# Side chains at the interface of a minibinder and an SprT-like protein

Target, an SprT-like domain-containing protein from Bradyrhizobium elkanii: MILPLNAEVLARTYDYLCELPPFSKYNLPPSEDIKFTVIRSRKVFGRYFIDGGVHHIEISRANVGSHIVLLSTMSHEILHLHLEEVGACDMHGPVFQKFADRICKIHGFDRLTF

Starting binder, 64 residues: MPEIKPLTPEMVEEFKAKNMTEDEMLLVIFPGATDDVSGTTLEDFDEIFAIMREAYRDVIEPQQ

Predicted structure:
């Protein structure tokens, strides 16, 4: 019954990242307002979307295997959430890439795979 | 169960001296961070994140 990657782990990861820069400056919603789901897709590492006014963050257990990749993938989805909230969403366009540069520099994530 | 190292003054000094990123500090505190998450319990995640929050406050934010 205990799954190593589950919604509670995702919420904890989100909360941790939100306390660190640059996310701590983004005024992000509390984890209680987000639906976290572990999915099995081999096509994506994670997804962010809004459905019925609810934030959703999905993380693929098929592709997310290490703690480092979990942090990087969650950070990627948090960035989508932030840009949606401020009305600057461009998917993976120049706005996304500029913020991604800053995030990866602070956290040490592999920029090429972010 | 992966090894989770307590934060020591010596670790904090090294983190500052080398201007370590969050991931670099994580690997010192929890060398298993490159291993599969399946070996890490919810309680272990809570402990890791608590130590990382303390490290961040001691290393990165003293000038804020």

The binder's helix 2 meets target Y16, L20 and the stretch from I106 to F109. A long binder loop then wraps around target H67, and helix 3 lies along the target helix bearing V9, R12, Y16 and E19. Nothing here is measured in a lab: both the structures and the effect of each swap are computed.

## Helix 2 and the surface around target Y16

The first step swaps E to M at position 22, L to M at position 26 and M to V at position 52. Binder E22 hydrogen-bonds to target Y16 and H107, binder L26 grazes target I68 and L71, and binder M52 rests on target Y16. Predicted affinity increases over the start, and all three swaps carry forward. M22 now touches target Y16, L71, H107 and F109, M26 reaches Y16 and L71, and V52 stays on Y16. This largely nonpolar patch may prefer uncharged partners, though no single swap can take the credit.

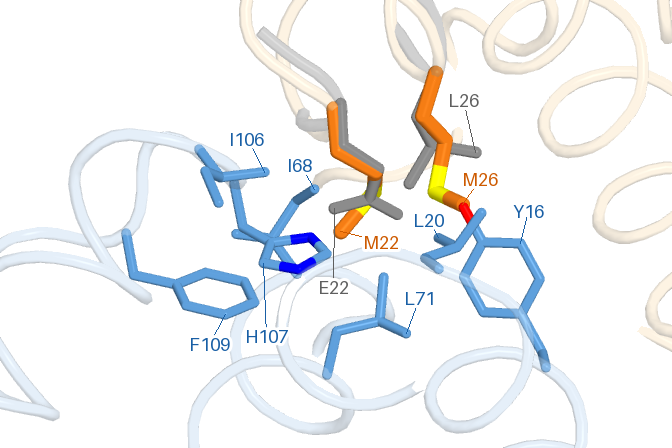
E to M at position 22 and L to M at position 26, with old side chains gray, new ones orange and target residues, including Y16, L71 and H107, blue. Only one of the repeated predictions is pictured each time, with dashes for its possible hydrogen bonds; some don't hold up in repeat predictions, and the text doesn't count them.

Next comes F to N at position 49, where the ring lies across target R12, T13 and Y16. Swap in N and the binder is predicted to bind much more weakly. N49 keeps Y16 and hydrogen-bonds to target H67, but leaves R12 and T13. A small amide probably cannot replace the ring's broad nonpolar surface.

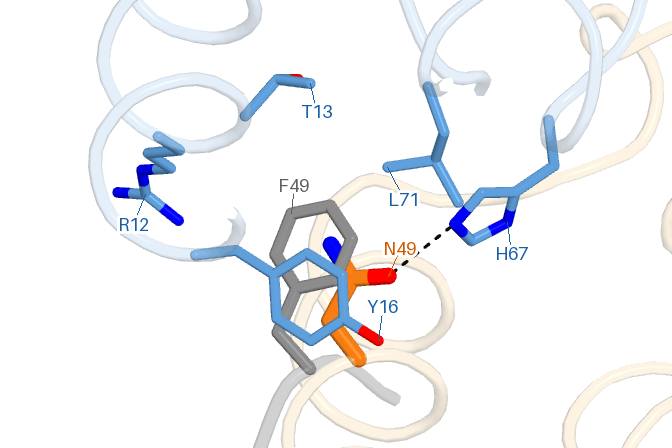
F to N at position 49, with target R12, T13, Y16 and H67.

The following step swaps D to N at position 23. Binder D23 touches target H107 and G108 and shares a backbone hydrogen bond with H107. The complex bearing N23 is predicted to be tighter, and it becomes the running best. N23 adds a hydrogen bond to the H107 backbone and contacts target I68 and F109. Unlike a carboxylate, its amide can donate a hydrogen bond, and it probably sits more comfortably beside nonpolar groups.

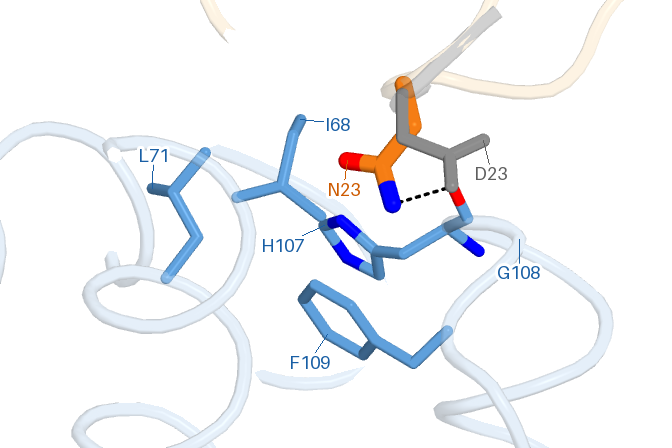
D to N at position 23, with target I68, H107, G108 and F109.

That same residue, nestled against target I68, H107 and F109, then goes from N to S at position 23. Predicted affinity decreases relative to the running best. S23 keeps both hydrogen bonds to H107 but loses the packing, suggesting that asparagine's extra reach matters too.

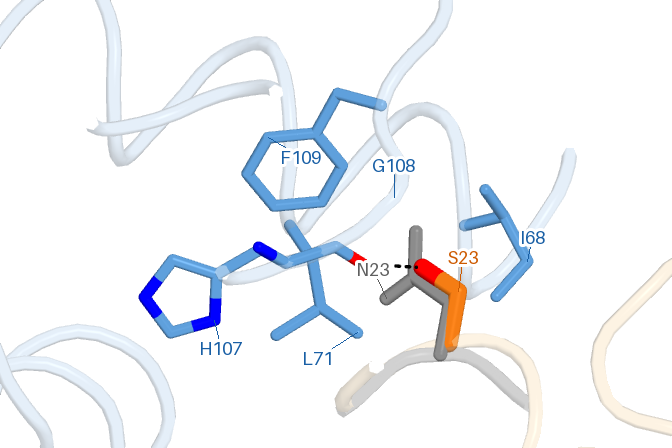
N to S at position 23, with target I68, H107 and F109.

On helix 3, the next swap is V to Y at position 52, which touches target Y16. With it, the modelled binder ends up much weaker. Y52 still meets Y16, while binder T21 loses target H107 and binder M22 loses target L20. The rigid ring may disturb the seating of helix 2.

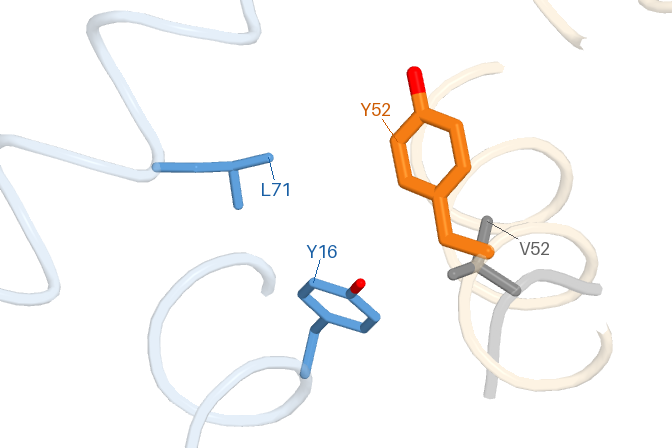
V to Y at position 52, with target Y16 and L71.

## The long loop and its flanking helices

One step combines N to Q at position 23, A to Y at position 33 and D to N at position 35. Binder N23 sits by target H107, binder A33 makes backbone hydrogen bonds with target H67 and I68, and the backbone of binder D35 bonds to H67. The complex is expected to be far looser than with the running best. The variant cannot be placed reliably, so contacts offer no explanation.

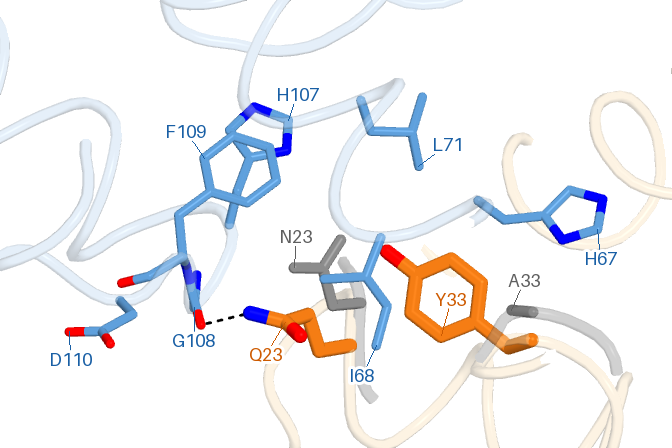
N to Q at position 23 and A to Y at position 33, with target H67, I68 and H107.

Another swaps D to E at position 35, D to W at position 36 and R to Y at position 53. Binder D35 bonds to target H67, while binder D36 and R53 form salt bridges with target R61 and E19, respectively. Computed affinity falls sharply. W36 spreads over target L5, V64 to H67, and L70, but E35 only skims the surface and Y53 moves to target L20. Both salt bridges are gone, and the added packing apparently cannot compensate for the combined losses.

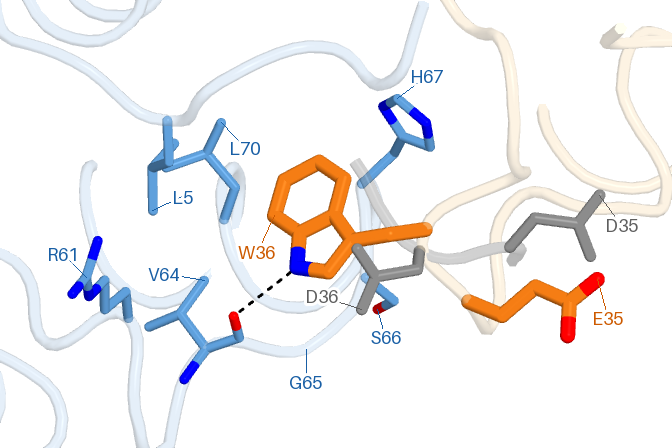
D to W at position 36 and D to E at position 35, with target L5, R61, G65 and H67.

Helix 3 then takes L to Y at position 42, F to E at position 49 and Y to F at position 56. The original residues cover target E8, V9 and R12; R12, T13 and Y16; and L20 and P21, in that order. Swap these in and predicted binding is much weaker. No trustworthy arrangement emerges. A charge in place of binder F49 is a plausible cause, but is not tested alone.

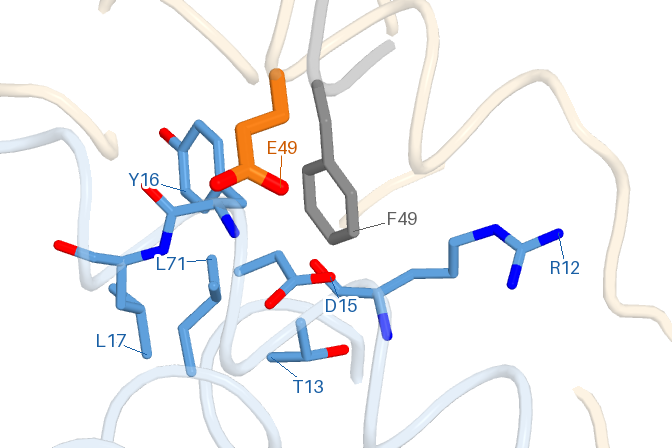
F to E at position 49, laid onto the earlier design's pose, with target R12, T13 and Y16.

Back in the loop comes D to S at position 35, whose backbone bonds to target H67. The modelled complex is looser than with the running best. That bond survives, so the contacts do not explain the drop.

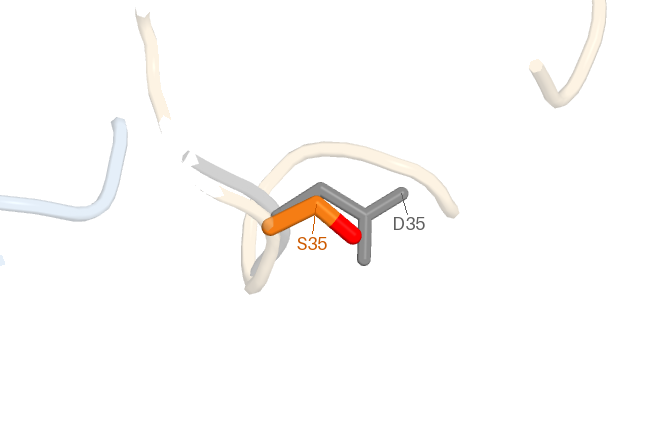
D to S at position 35, with no target residue near enough to draw.

The next step swaps S to D at position 38, F to K at position 49 and Y to H at position 56. Binder S38 brushes target I2, L3 and R61, binder F49 spans target R12, T13 and Y16, and binder Y56 covers target L20 and P21. Predicted affinity decreases greatly. D38 gains a salt bridge to target R61, but K49 retains only Y16, H56 only P21, and binder positions 32, 33 and 35 lose backbone bonds to target H67. Those losses likely outweigh the new charge pair.

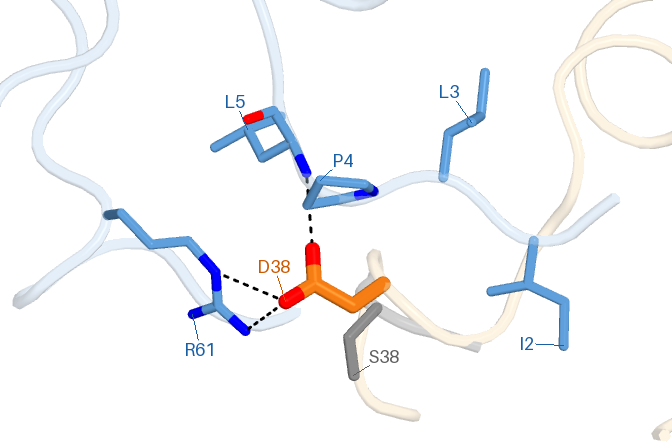
S to D at position 38, with target P4, L5 and R61.

## The contact faces of helices 2 and 3

Here the swap is M to L at position 22, which lies against target L20, I106 and H107. With L, the binder is predicted to bind more strongly, and it becomes the running best. L22 keeps L20, H107 and the backbone bond to I106. No new contact explains the gain, though leucine's lower flexibility may make it cheaper to hold in place.

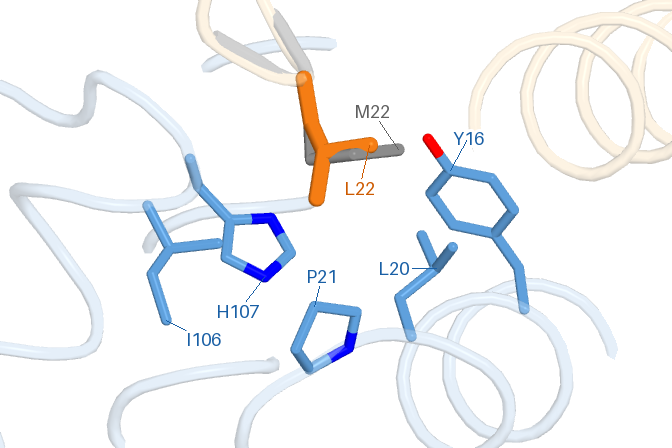
M to L at position 22, with target L20, I106 and H107.

Next is D to Y at position 46, a salt-bridge partner of target R12. The complex is expected to be looser than with the running best. Y46 still touches R12, but the charge pair is lost, as is binder L42's contact with R12. The arginine seems to prefer an acid here.

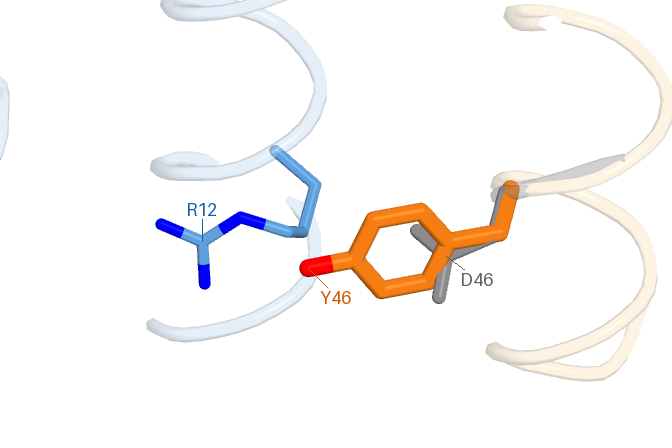
D to Y at position 46, with target R12.

A further step swaps A to T at position 33, V to R at position 37 and F to W at position 45. Binder A33 holds target H67 and I68, binder V37 runs along target G65 to H67, and binder F45 fits among target V9, H67 and L70. Modelled affinity drops steeply. The binder shifts: T33 has no stable contact, R37 merely grazes the target's N-terminus, and W45 reaches target L3, T13, Y16, H67 and L71. The larger side chains together may pry the loop away.

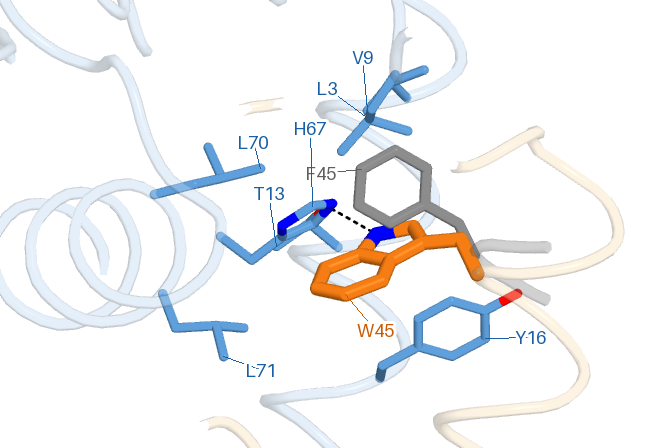
F to W at position 45, with target V9, T13, H67 and L70.

Then comes L to E at position 22, where leucine meets target L20 and H107. Restore the starting residue and predicted binding is much weaker. E22 hydrogen-bonds to target Y16 and H107, but its backbone bond to target I106 disappears, and binder T21 and N23 each lose a bond to the H107 backbone. Partly burying a charge probably costs more than the new bonds repay.

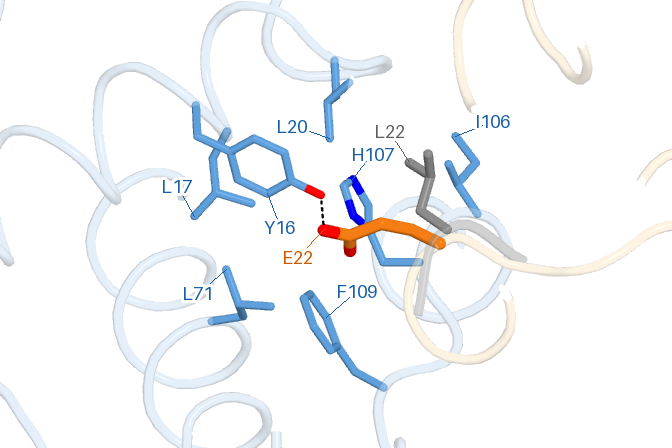
L to E at position 22, with target Y16, L20, I106 and H107.

## Around target H67 and R61

This step swaps G to F at position 32, V to E at position 37 and L to K at position 42. Binder G32 and V37 both contact target H67, and binder L42 leans on target E8, V9 and R12. The computed complex is far looser than with the running best. Its geometry is too uncertain to show which swap is responsible.

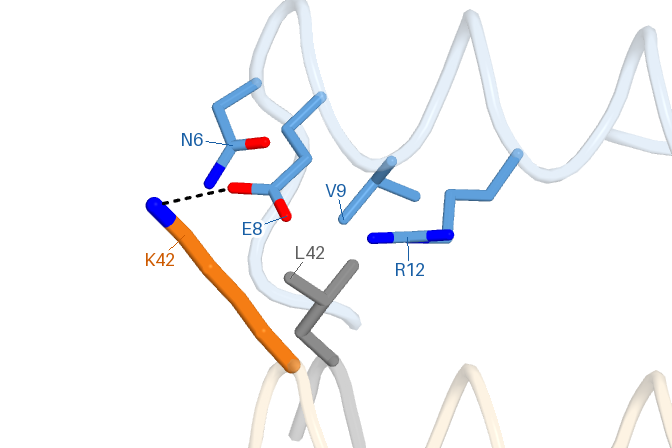
L to K at position 42, with target E8, V9 and R12.

A single swap follows, G to S at position 32, whose backbone bonds to target H67. Predicted affinity roughly matches the running best, which stays in place. S32 keeps the bond, suggesting room for a small side chain.

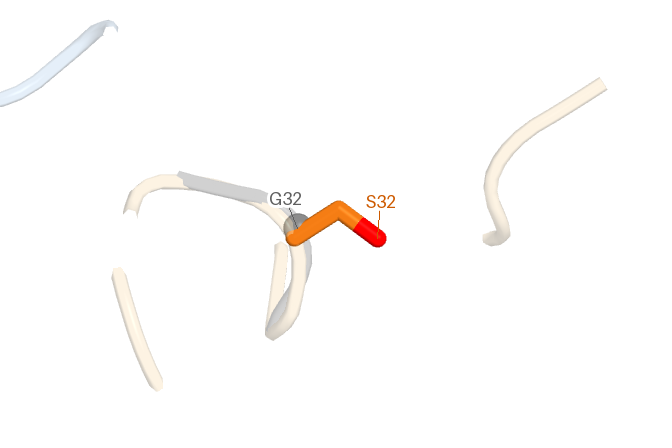
G to S at position 32, with no target residue within drawing range.

The next combination is D to P at position 35, F to W at position 49 and Y to F at position 56. These binder residues contact target H67; R12, T13 and Y16; and L20 and P21, respectively. Swap them in and the binder is expected to be much weaker. No dependable binding mode appears. Proline lacks a backbone NH and tryptophan needs extra room, but neither is isolated as the cause.

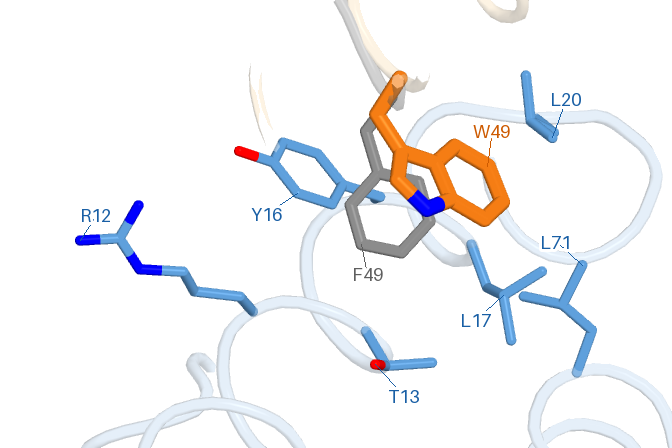
F to W at position 49, with target R12, T13 and Y16.

Another step swaps T to K at position 21, V to L at position 37 and M for V, that is V to M, at position 52. Binder T21 bonds to the target H107 backbone, binder V37 follows target G65 to H67, and binder V52 touches target Y16. The predicted complex is about as tight as with the running best, and the swaps are not kept. K21 bonds to the target K105 backbone instead, L37 adds target P4 and L5, and M52 stays on Y16. Binder L22 and G32 lose backbone bonds, so gains and losses may cancel.

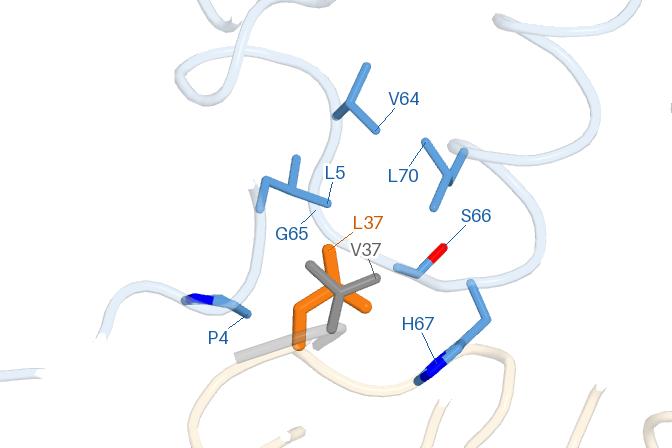
V to L at position 37, with target P4, L5, G65 and H67.

The swap D to Y at position 36 replaces the salt-bridge partner of target R61. Predicted affinity decreases greatly. Y36 settles against target G65, while binder G32, A33 and D35 lose backbone bonds to target H67. The salt bridge may therefore help position the whole loop.

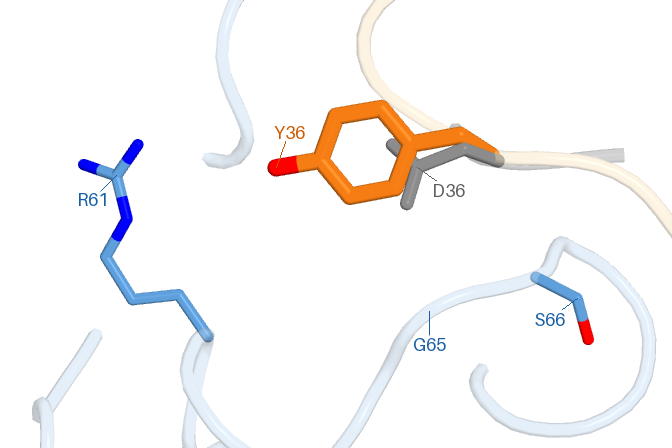
D to Y at position 36, with target R61, G65 and S66.

## What the target asks of a binder

The best design overall carries L22, N23, M26 and V52, and is predicted to bind far more strongly than the start: MPEIKPLTPEMVEEFKAKNMTLNEMMLVIFPGATDDVSGTTLEDFDEIFAIVREAYRDVIEPQQ

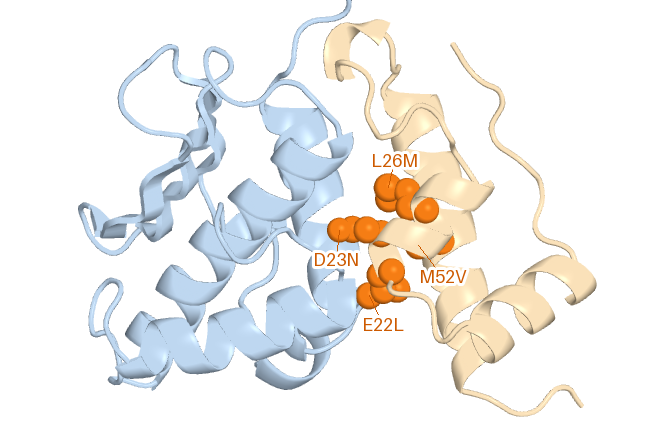
The final complex, with the target pale blue, the binder pale orange and side chains that differ from the start as orange spheres.

On helix 2, the predictions favor a nonpolar residue at binder position 22, leucine over methionine, beside target L20 and H107. At position 23 they favor asparagine, which both packs and hydrogen-bonds. Acids do worse at both positions. Binder M26 and V52 contact target Y16, although their individual contributions are unresolved.

In the loop, the predictions favor keeping binder D36 opposite target R61, D35 over serine, and the backbone bonds to target H67. Position 32 tolerates glycine or serine. On helix 3, they favor binder F49 across target R12, T13 and Y16, and D46 paired with R12. Binder L42, F45, R53 and Y56 complete that face, but are changed only in groups, so the case for keeping them is less direct.

The swaps to avoid, by these predictions, are those that give up the ring at position 49, put a bulky aromatic at position 52, or trade a salt bridge for extra packing.